The surface this binder covers belongs to a type II toxin-antitoxin system VapC family toxin from Cyanophyceae. It is mostly helical: greasy side chains and one exposed tryptophan form its middle, while acids, bases and amides crowd around them. VapC toxins are generally ribonucleases that a partner antitoxin holds in check. The binder is a small protein of 83 residues, built from three helices. Every structure and every ranking described here comes out of computation; nothing has been measured at the bench.

Target sequence: MYILDTDHLSLIQRNGQEGRRIISRLEILEKEEVAVTIITYEEQIRGRLSVISRAKSLDEQLLAYQWLQQLLDNYRSIAIIPFNRTAGLEYRKVSLKI

Starting binder sequence: MSESERRSKREIRSVRRELQDLQDSWRSNPDRSSSSSKREALRLLQQLEKQLNAIAKRNPEVSILVFLASQAIEGFLQEVLSS

In silico complex, binder last:
Amino acid sequence: MYILDTDHLSLIQRNGQEGRRIISRLEILEKEEVAVTIITYEEQIRGRLSVISRAKSLDEQLLAYQWLQQLLDNYRSIAIIPFNRTAGLEYRKVSLKI
Amino acid sequence: MSESERRSKREIRSVRRELQDLQDSWRSNPDRSSSSSKREALRLLQQLEKQLNAIAKRNPEVSILVFLASQAIEGFLQEVLSS
Repeated sequence: MYILDTDHLSLIQRNGQEGRRIISRLEILEKEEVAVTIITYEEQIRGRLSVISRAKSLDEQLLAYQWLQQLLDNYRSIAIIPFNRTAGLEYRKVSLKI
Repeated sequence: MSESERRSKREIRSVRRELQDLQDSWRSNPDRSSSSSKREALRLLQQLEKQLNAIAKRNPEVSILVFLASQAIEGFLQEVLSS
């Protein structure tokens, strides 16, 4: 099981050489061999909800909800690591430092 | 690796090149912070996402590559939204 954390996804999202190296290593894996944490999914959901809340016209609303639907579609085939006690303890350490 | 899988990988690489071209064009656009420029970028990004999803539906064996390409789109999406 290869777990993509926020740092891995950030490198991929920058679309640079480091991200391409990660992609090359992952391209031979089956979908069941790669997972993303639920915290990462929540962060992306928050972004989509923010787009919806800022939409002022019907056209903007249509686009914003299409982006929300797109996020669901992107994650249909990817395993999600649930929020367990270990993950919760780590999350609280980061939150307290805010 | 099947011919269908090889074709899907070529299609995904093509989407990634289109994404790079869109990023380069947008970053050199002096009017990129305007509402119309952002809306157009978001629309083009949505088209790329739809292309990726269609690929994954036809060829589930490349779903990891589709997900990773969609993460590259996510990075540019956040860049557009923050400008």

In the starting model, binder helix 3 does most of the work. Its I64, L65, F67 and L68 cover target residues K31, V34, E27, V36, Y75, I78, I23 and L26. Further along, Q71 hydrogen-bonds to the target's Q13 and Q44, and E74 forms a salt bridge with R48. Binder helix 2 lies over the target's L63, W67 and Q70 through L42, L45, Q46, E49 and N53. Helix 1 contributes Q20 and Q23, both hydrogen-bonded to the target's N15. This design is the first parent.

The first mutant, Q46R+G75L, ranks worse than the parent. Position 46, on binder helix 2, begins as a glutamine lying against the target's W67. The arginine reaches more, touching L63, Q66 and W67 and hydrogen-bonding to Q66. On helix 3, L75 rests against Q13, which G75 only grazes. Yet Q23 loses its bond to N15, and Q71 its bond to Q13. The new contacts may not repay those polar losses, and the pair cannot be split. The starting design remains the parent.

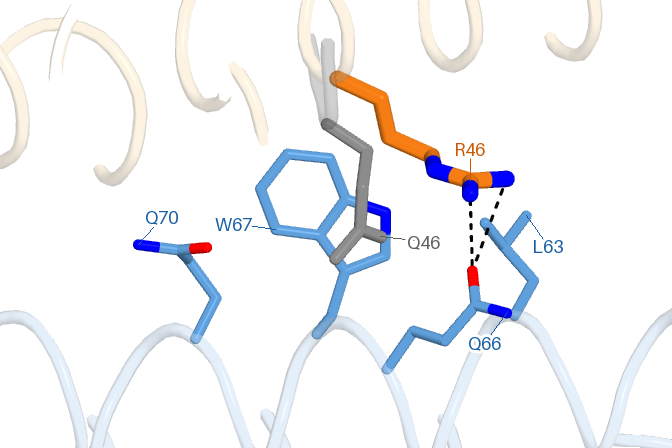
Close-up of Q46R, with the old side chain in gray, the new one in orange, and the target's L63, Q66, W67 and Q70 in blue. Only one of the repeated predictions is pictured each time, with dashes for its possible hydrogen bonds; the description keeps to bonds found in a majority of the models.

E49R+E74A, again made on the starting design, ranks level with it. On helix 2, R49 keeps the contacts E49 had with the target's W67 and Q70. On helix 3, E74 gives up its salt bridge with R48 and its contact with Q13, and the small A74 touches W67 instead. Losing a charge pair is a plausible cost, but something in the mutant seems to offset it. The parent is unchanged.

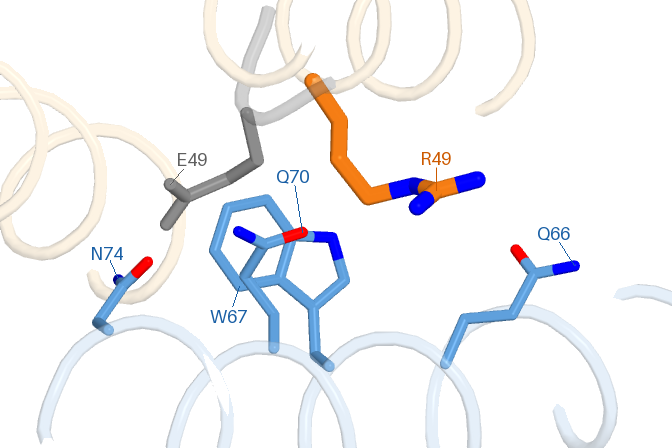
Close-up of E49R beside the target's Q66, W67, Q70 and N74.

The next mutant, S63N+Q71E, is predicted to be harmless, no better and no worse than the parent. Both edits are on helix 3. N63 hydrogen-bonds to the target's S77, where the serine made only slight contact. E71 keeps the hydrogen bonds to Q13 and Q44 and adds a salt bridge with R48. That base already has an acidic partner in the binder's E74, so a second acid may add little. Elsewhere Q20 lets go of N15, and the starting design stays in place.

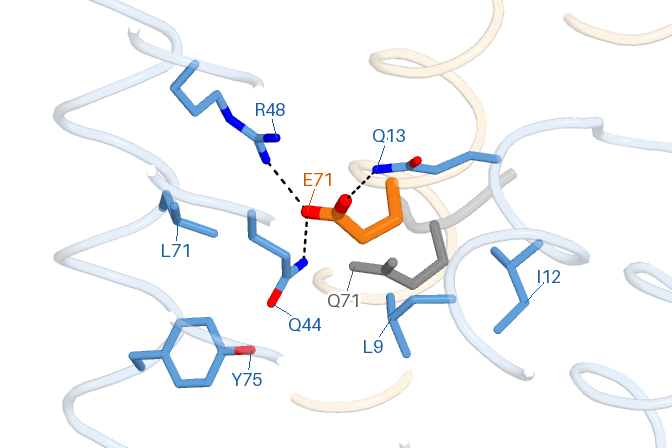
Close-up of Q71E with the target's L9, I12, Q13, Q44, R48, L71 and Y75.

With F67W+L77I, both on helix 3, predicted affinity is about the same. F67 sits among the target's V36, Y75 and I78. The larger tryptophan keeps all three, extends to L4 and L9, and hydrogen-bonds to the backbone of N74. I77 holds the contact with W67 that L77 had. Against these gains, Q20 loses N15, while L45 and E49 both come away from W67. Extra aromatic surface at 67 is probably offset by what slips elsewhere. The parent does not change.

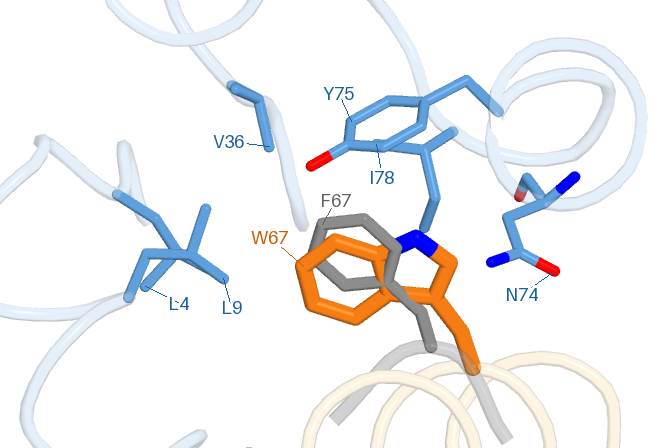
Close-up of F67W and the surrounding target residues L4, L9, V36, N74, Y75 and I78.

Q46E+Q78K is another mutant that ranks even with the parent. On helix 2, E46 trades the glutamine's contact with W67 for contact and a hydrogen bond with Q66. Near the end of helix 3, Q78 has no lasting partner on the target, and K78 finds one by hydrogen-bonding to Q13. Polar groups replace polar groups at both places, which may be why so little changes. The starting design is still the one to build on.

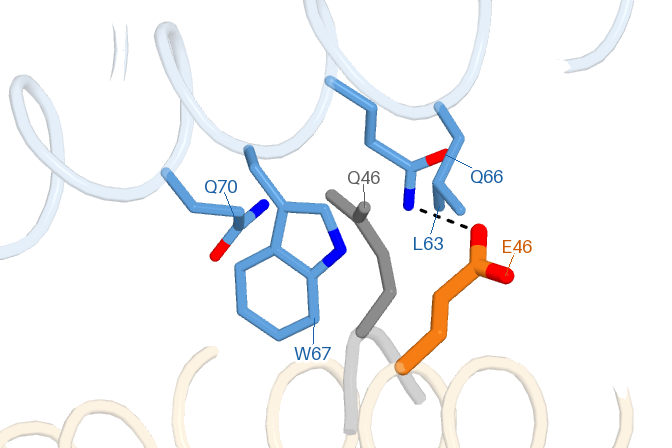
Close-up of Q46E near the target's L63, Q66, W67 and Q70.

E49R, now tried by itself, ranks better than the starting design and becomes the new parent. The arginine stays against W67 and Q70, as the glutamate did, and adds a hydrogen bond to Q70. On helix 1, R13 forms a salt bridge with the target's E27, and R16 settles against I23. E74 loses its contact with Q13 but keeps R48. A long, positively charged side chain seems to suit this polar patch beside the tryptophan. Since the same edit only ranked level when joined to E74A, removing the acid at 74 probably carries a cost.

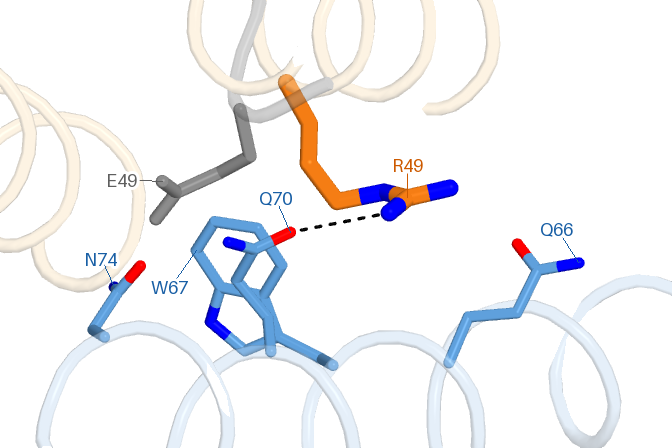
Close-up of E49R in the single mutant, with Q66, W67, Q70 and N74 of the target drawn.

On this new parent, E74H is predicted to be harmless, neither gaining nor losing rank. The helix 3 glutamate forms a salt bridge with the target's R48. The histidine replaces it with a hydrogen bond to R48 and also lies against R48 and W67. Q71 gains a hydrogen bond to R48 as well, though it leaves L9. A likely reading is that the aromatic ring's contacts make up for the lost charge pair. The E49R design remains the parent.

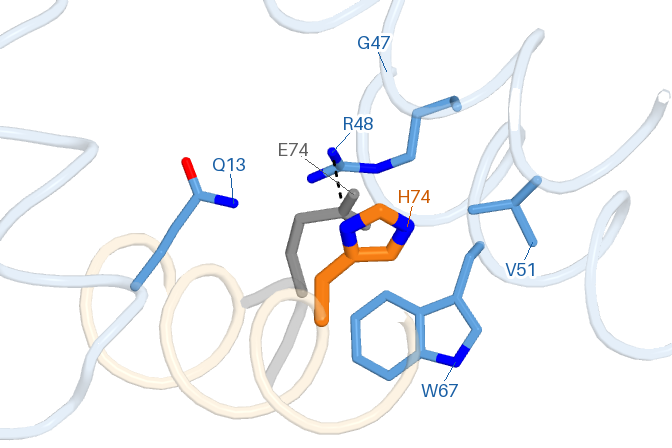
Close-up of E74H with the target's Q13, G47, R48, V51 and W67.

L42Y+Q71Y is expected to be a weaker binder than the parent. On helix 2, L42 rests on the target's L63; the tyrosine keeps that contact and adds a hydrogen bond to E60. On helix 3, Y71 touches L9, Q13 and Q44, but both of the glutamine's hydrogen bonds, to Q13 and Q44, are gone. Trading an amide for a bulky ring among polar partners is a plausible cause, although L42Y cannot be cleared of blame. The parent stands.

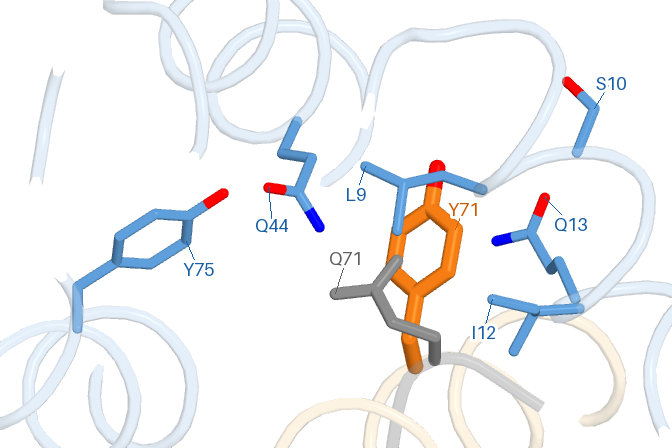
Close-up of Q71Y, showing L9, S10, I12, Q13, Q44 and Y75 of the target.

Q78T leaves the ranking about where it was. Q78, near the end of helix 3, only brushes the target's V51, and the shorter threonine has no lasting contact at all. R13 also loses its salt bridge with E27 in this model, yet the ranking does not suffer. The simplest inference is that a side chain with so little to hold has little to lose. The E49R design is kept.

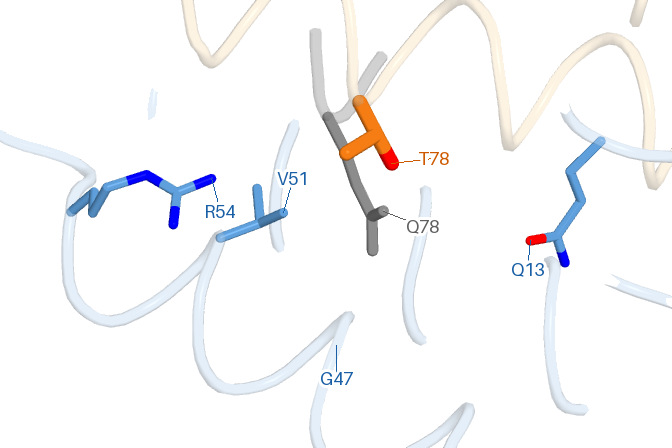
Close-up of Q78T near Q13, G47, V51 and R54 of the target.

R16A+S63N ranks worse than the parent. R16, on helix 1, lies against the target's I23, and the alanine that replaces it reaches nothing. On helix 3, N63 again gains a hydrogen bond to S77. That asparagine was also part of an earlier pair that ranked level, so suspicion falls on R16A, whose short side chain gives up the contact with I23. This is an inference, not a separation of the two edits. The parent is retained.

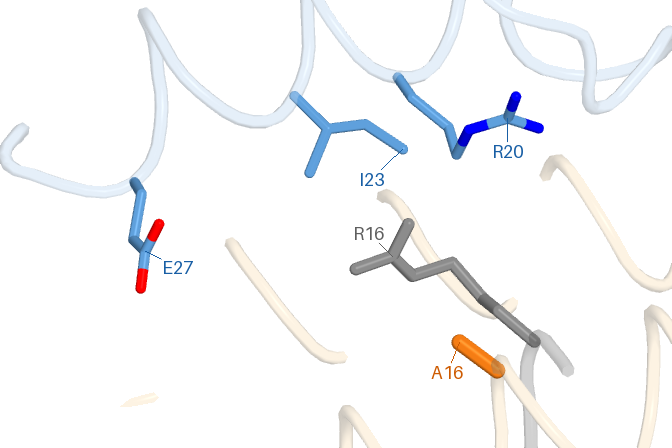
Close-up of R16A with the target's R20, I23 and E27.

Predicted affinity is lower for Q46M+I73V. In the parent, Q46 touches the target's L63 and hydrogen-bonds to Q66. M46 leans on Q66, W67 and Q70 but cannot supply the hydrogen bond through its side chain. On helix 3, V73 keeps the isoleucine's contact with W67, with less bulk. R13 also loses its salt bridge with E27. A greasy side chain facing two glutamines is a reasonable suspect, though the pair leaves the matter open. Nothing is carried forward.

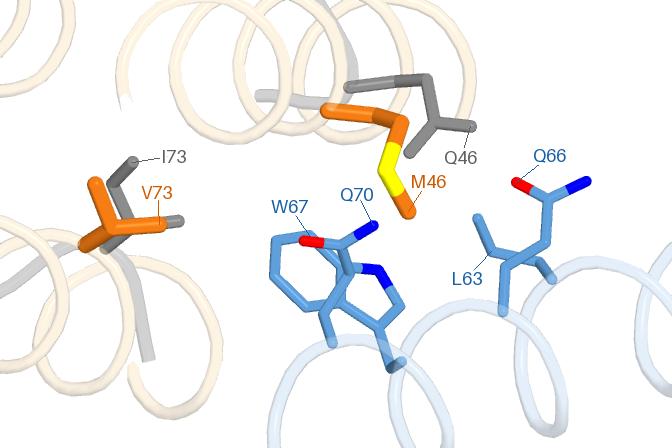
Close-up of Q46M and I73V around the target's L63, Q66, W67 and Q70.

L65Y+Q78A, both on helix 3, is predicted to be harmful. L65 rests against the target's E27. The tyrosine stays there and adds hydrogen bonds to the backbone of E27 and L29, while A78 gives up only the glutamine's slight touch on V51. On paper the mutant gains contacts, so the contacts do not explain the drop. Q78T was harmless alone, which makes L65Y the likelier burden, but Q78A has not been tried alone. The parent remains as before.

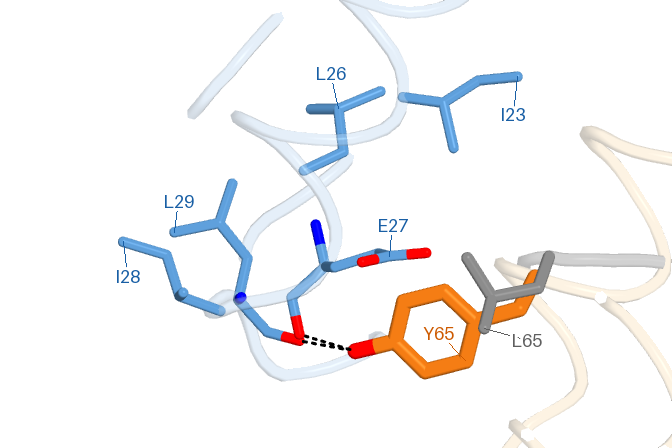
Close-up of L65Y with I23, L26, E27, I28 and L29 of the target.

Q20I+G75N also ranks worse. On helix 1, Q20 hydrogen-bonds to the target's N15; the isoleucine merely lies against it, and Q23 loses its own bond to the same residue. On helix 3, N75 gains contact and a hydrogen bond with Q13. Meanwhile L68 comes away from both I23 and L26, a loss of greasy contact at the center of the interface. Swapping an amide for a hydrocarbon beside an asparagine probably hurts too. The E49R design is still the parent.

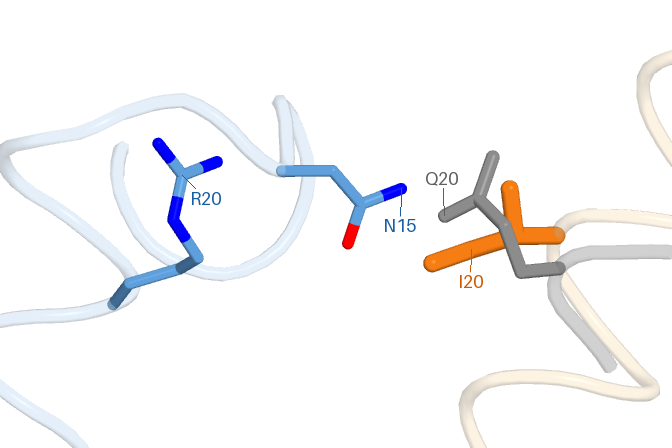
Close-up of Q20I beside the target's N15 and R20.

I64V is a mild edit on helix 3, and it ranks about the same as the parent. Isoleucine and valine alike rest against the target's K31 and V34. Q23 gains contact with N15, and S63 hydrogen-bonds to the backbone of S77, with no visible benefit to the ranking. The two side chains are both greasy and close in size, so an even result is unsurprising. The parent is left as it is.

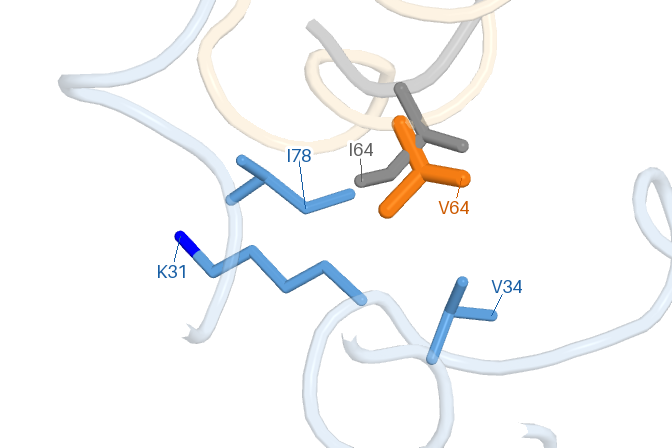
Close-up of I64V with the target's K31, V34 and I78.

L42I+E74K ranks level with the parent, despite a reversal of charge. I42, on helix 2, loses the leucine's hold on the target's L63, though L77 now touches that residue. On helix 3, K74 sits close to R48, positive beside positive, where E74 formed a salt bridge. The lysine does lie along R48 and W67, and that contact may soften the repulsion. Still, losing both Q20's bond to N15 and Q71's contact with L9 makes the even ranking hard to explain fully. The parent does not move.

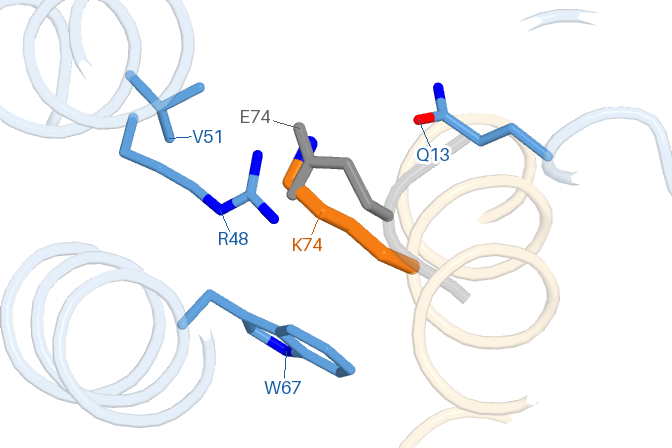
Close-up of E74K and the target's Q13, R48, V51 and W67.

L42F+Q46Y, two aromatic edits on helix 2, is expected to be a weaker binder. F42 keeps the leucine's contact with the target's L63. Y46 rests against Q66 and Q70 but loses both the contact with L63 and the hydrogen bond to Q66. As with the methionine tried at 46, the missing bond is a plausible reason, and the bulk of the two rings may add to it. The design with E49R alone continues as the parent.

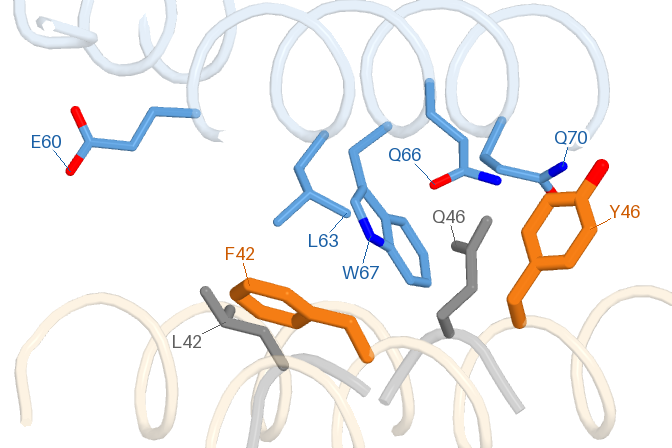
Close-up of Q46Y and L42F with E60, L63, Q66, W67 and Q70 of the target.

Q46D+S70N ranks better, and this double mutant, which keeps R49, becomes the parent. On helix 2, D46 retains the hydrogen bond to the target's Q66 while giving up L63. On helix 3, N70 keeps the serine's hydrogen bond to N74 and, being larger, also lies against it. K9 now touches E27, and R49 touches Q66. Small polar groups facing the target's amides fit this result, but no mutant shows which of the two edits matters more.

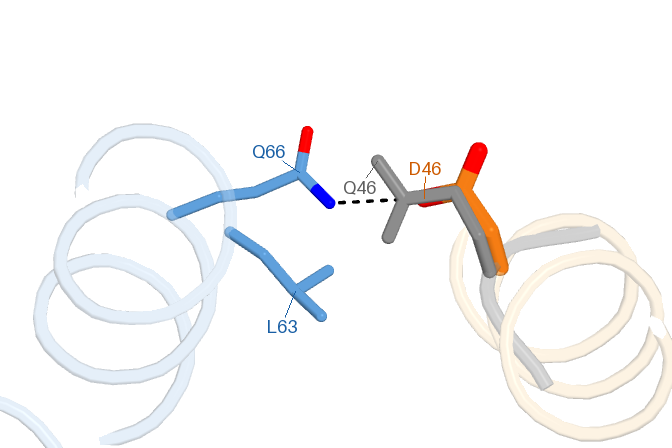
Close-up of Q46D with the target's L63 and Q66.

K9E+R49E ranks far worse than this new parent. K9, on helix 1, rests against the target's E27; the glutamate has no lasting contact. On helix 2, E49 hydrogen-bonds to N74 but loses the arginine's bond to Q70. R13's salt bridge with E27 and R16's contact with I23 disappear as well. Placing an acid in the neighborhood of E27 is a likely source of trouble, and returning 49 to glutamate undoes an edit that helped by itself. How the damage divides is unknown. The parent is kept.

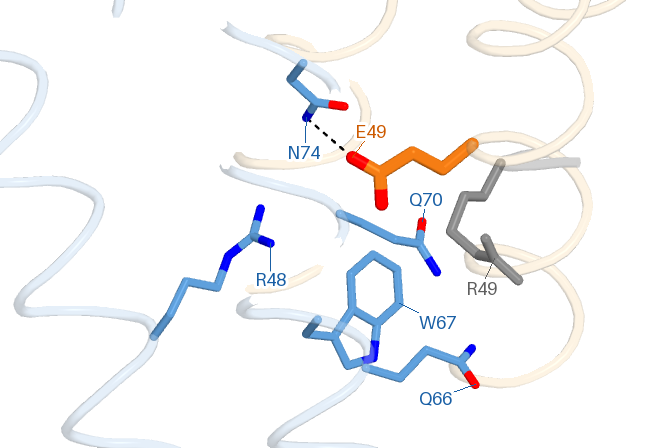
Close-up of R49E among the target's R48, Q66, W67, Q70 and N74.

I64M+A72E, both on helix 3, ranks better than the parent and is carried forward. M64 keeps the isoleucine's contacts with the target's K31 and V34 and adds L26, as a longer greasy side chain might. A72 makes only light contact with I12, Q13 and N15. With E72, that position's backbone hydrogen-bonds to N15, and the side chain lies against I23. An acid beside an isoleucine is not an obvious gain, so the contacts leave E72's share unclear.

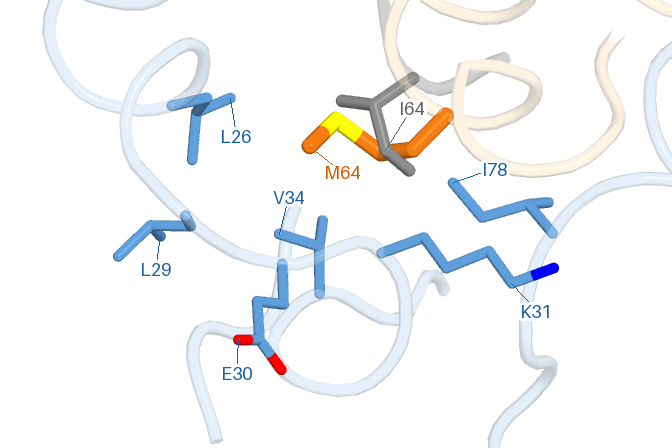
Close-up of I64M with L26, L29, E30, K31, V34 and I78 of the target.

That last mutant is the best design overall, and it ranks far better than the starting one. It carries Q46D, E49R, I64M, S70N and A72E, and its interface is modelled with confidence.

Final binder sequence: MSESERRSKREIRSVRRELQDLQDSWRSNPDRSSSSSKREALRLLDQLRKQLNAIAKRNPEVSMLVFLANQEIEGFLQEVLSS

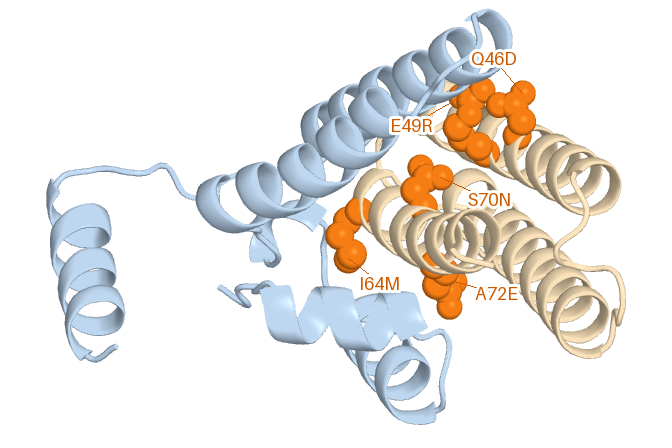
The whole final complex, with the target in pale blue, the binder in pale orange, and the side chains that differ from the start as orange spheres.

The predictions favor a binder that fills the greasy middle of this target and meets its polar rim with matched partners. On helix 3, M64, L65, F67 and L68 cover the stretch from I23, L26 and V34 to Y75 and I78. Position 64 wants a greasy side chain: valine is harmless there, and methionine belongs to a pair that ranks better. Tryptophan at 67 appears tolerable, whereas tyrosine at 65 is best avoided, with the caution that each was tried alongside another edit.

Around the target's W67, the clearest lesson is arginine at 49, which helps by itself and reaches Q70. At 46, next to Q66, the arginine, methionine and tyrosine mutants all rank worse, the glutamate one holds level and the aspartate one ranks better. A short acid therefore looks favored, though every one of those mutants carried a second edit. Leucine at 42 is a sound choice against L63, since both mutants with an aromatic ring there lose rank.

Along the polar rim, Q71 is worth keeping for Q13 and Q44; glutamate is tolerated in a pair, while tyrosine appears in one that ranks worse. An acid at 74 suits R48, yet histidine does no harm and even lysine passes in a pair, so the preference is modest. Asparagine at 70 is a promising partner for N74. On helix 1, the models favor a polar side chain at 20 near N15, the full length of R16 against I23, and positive charge at 9 and 13 facing E27. Both replacements of G75 occur in mutants that rank worse, so glycine is the cautious choice there. Position 78 offers more freedom, at least for threonine. Above all, the predictions warn against adding contacts at the expense of the hydrogen bonds and greasy contacts already in place.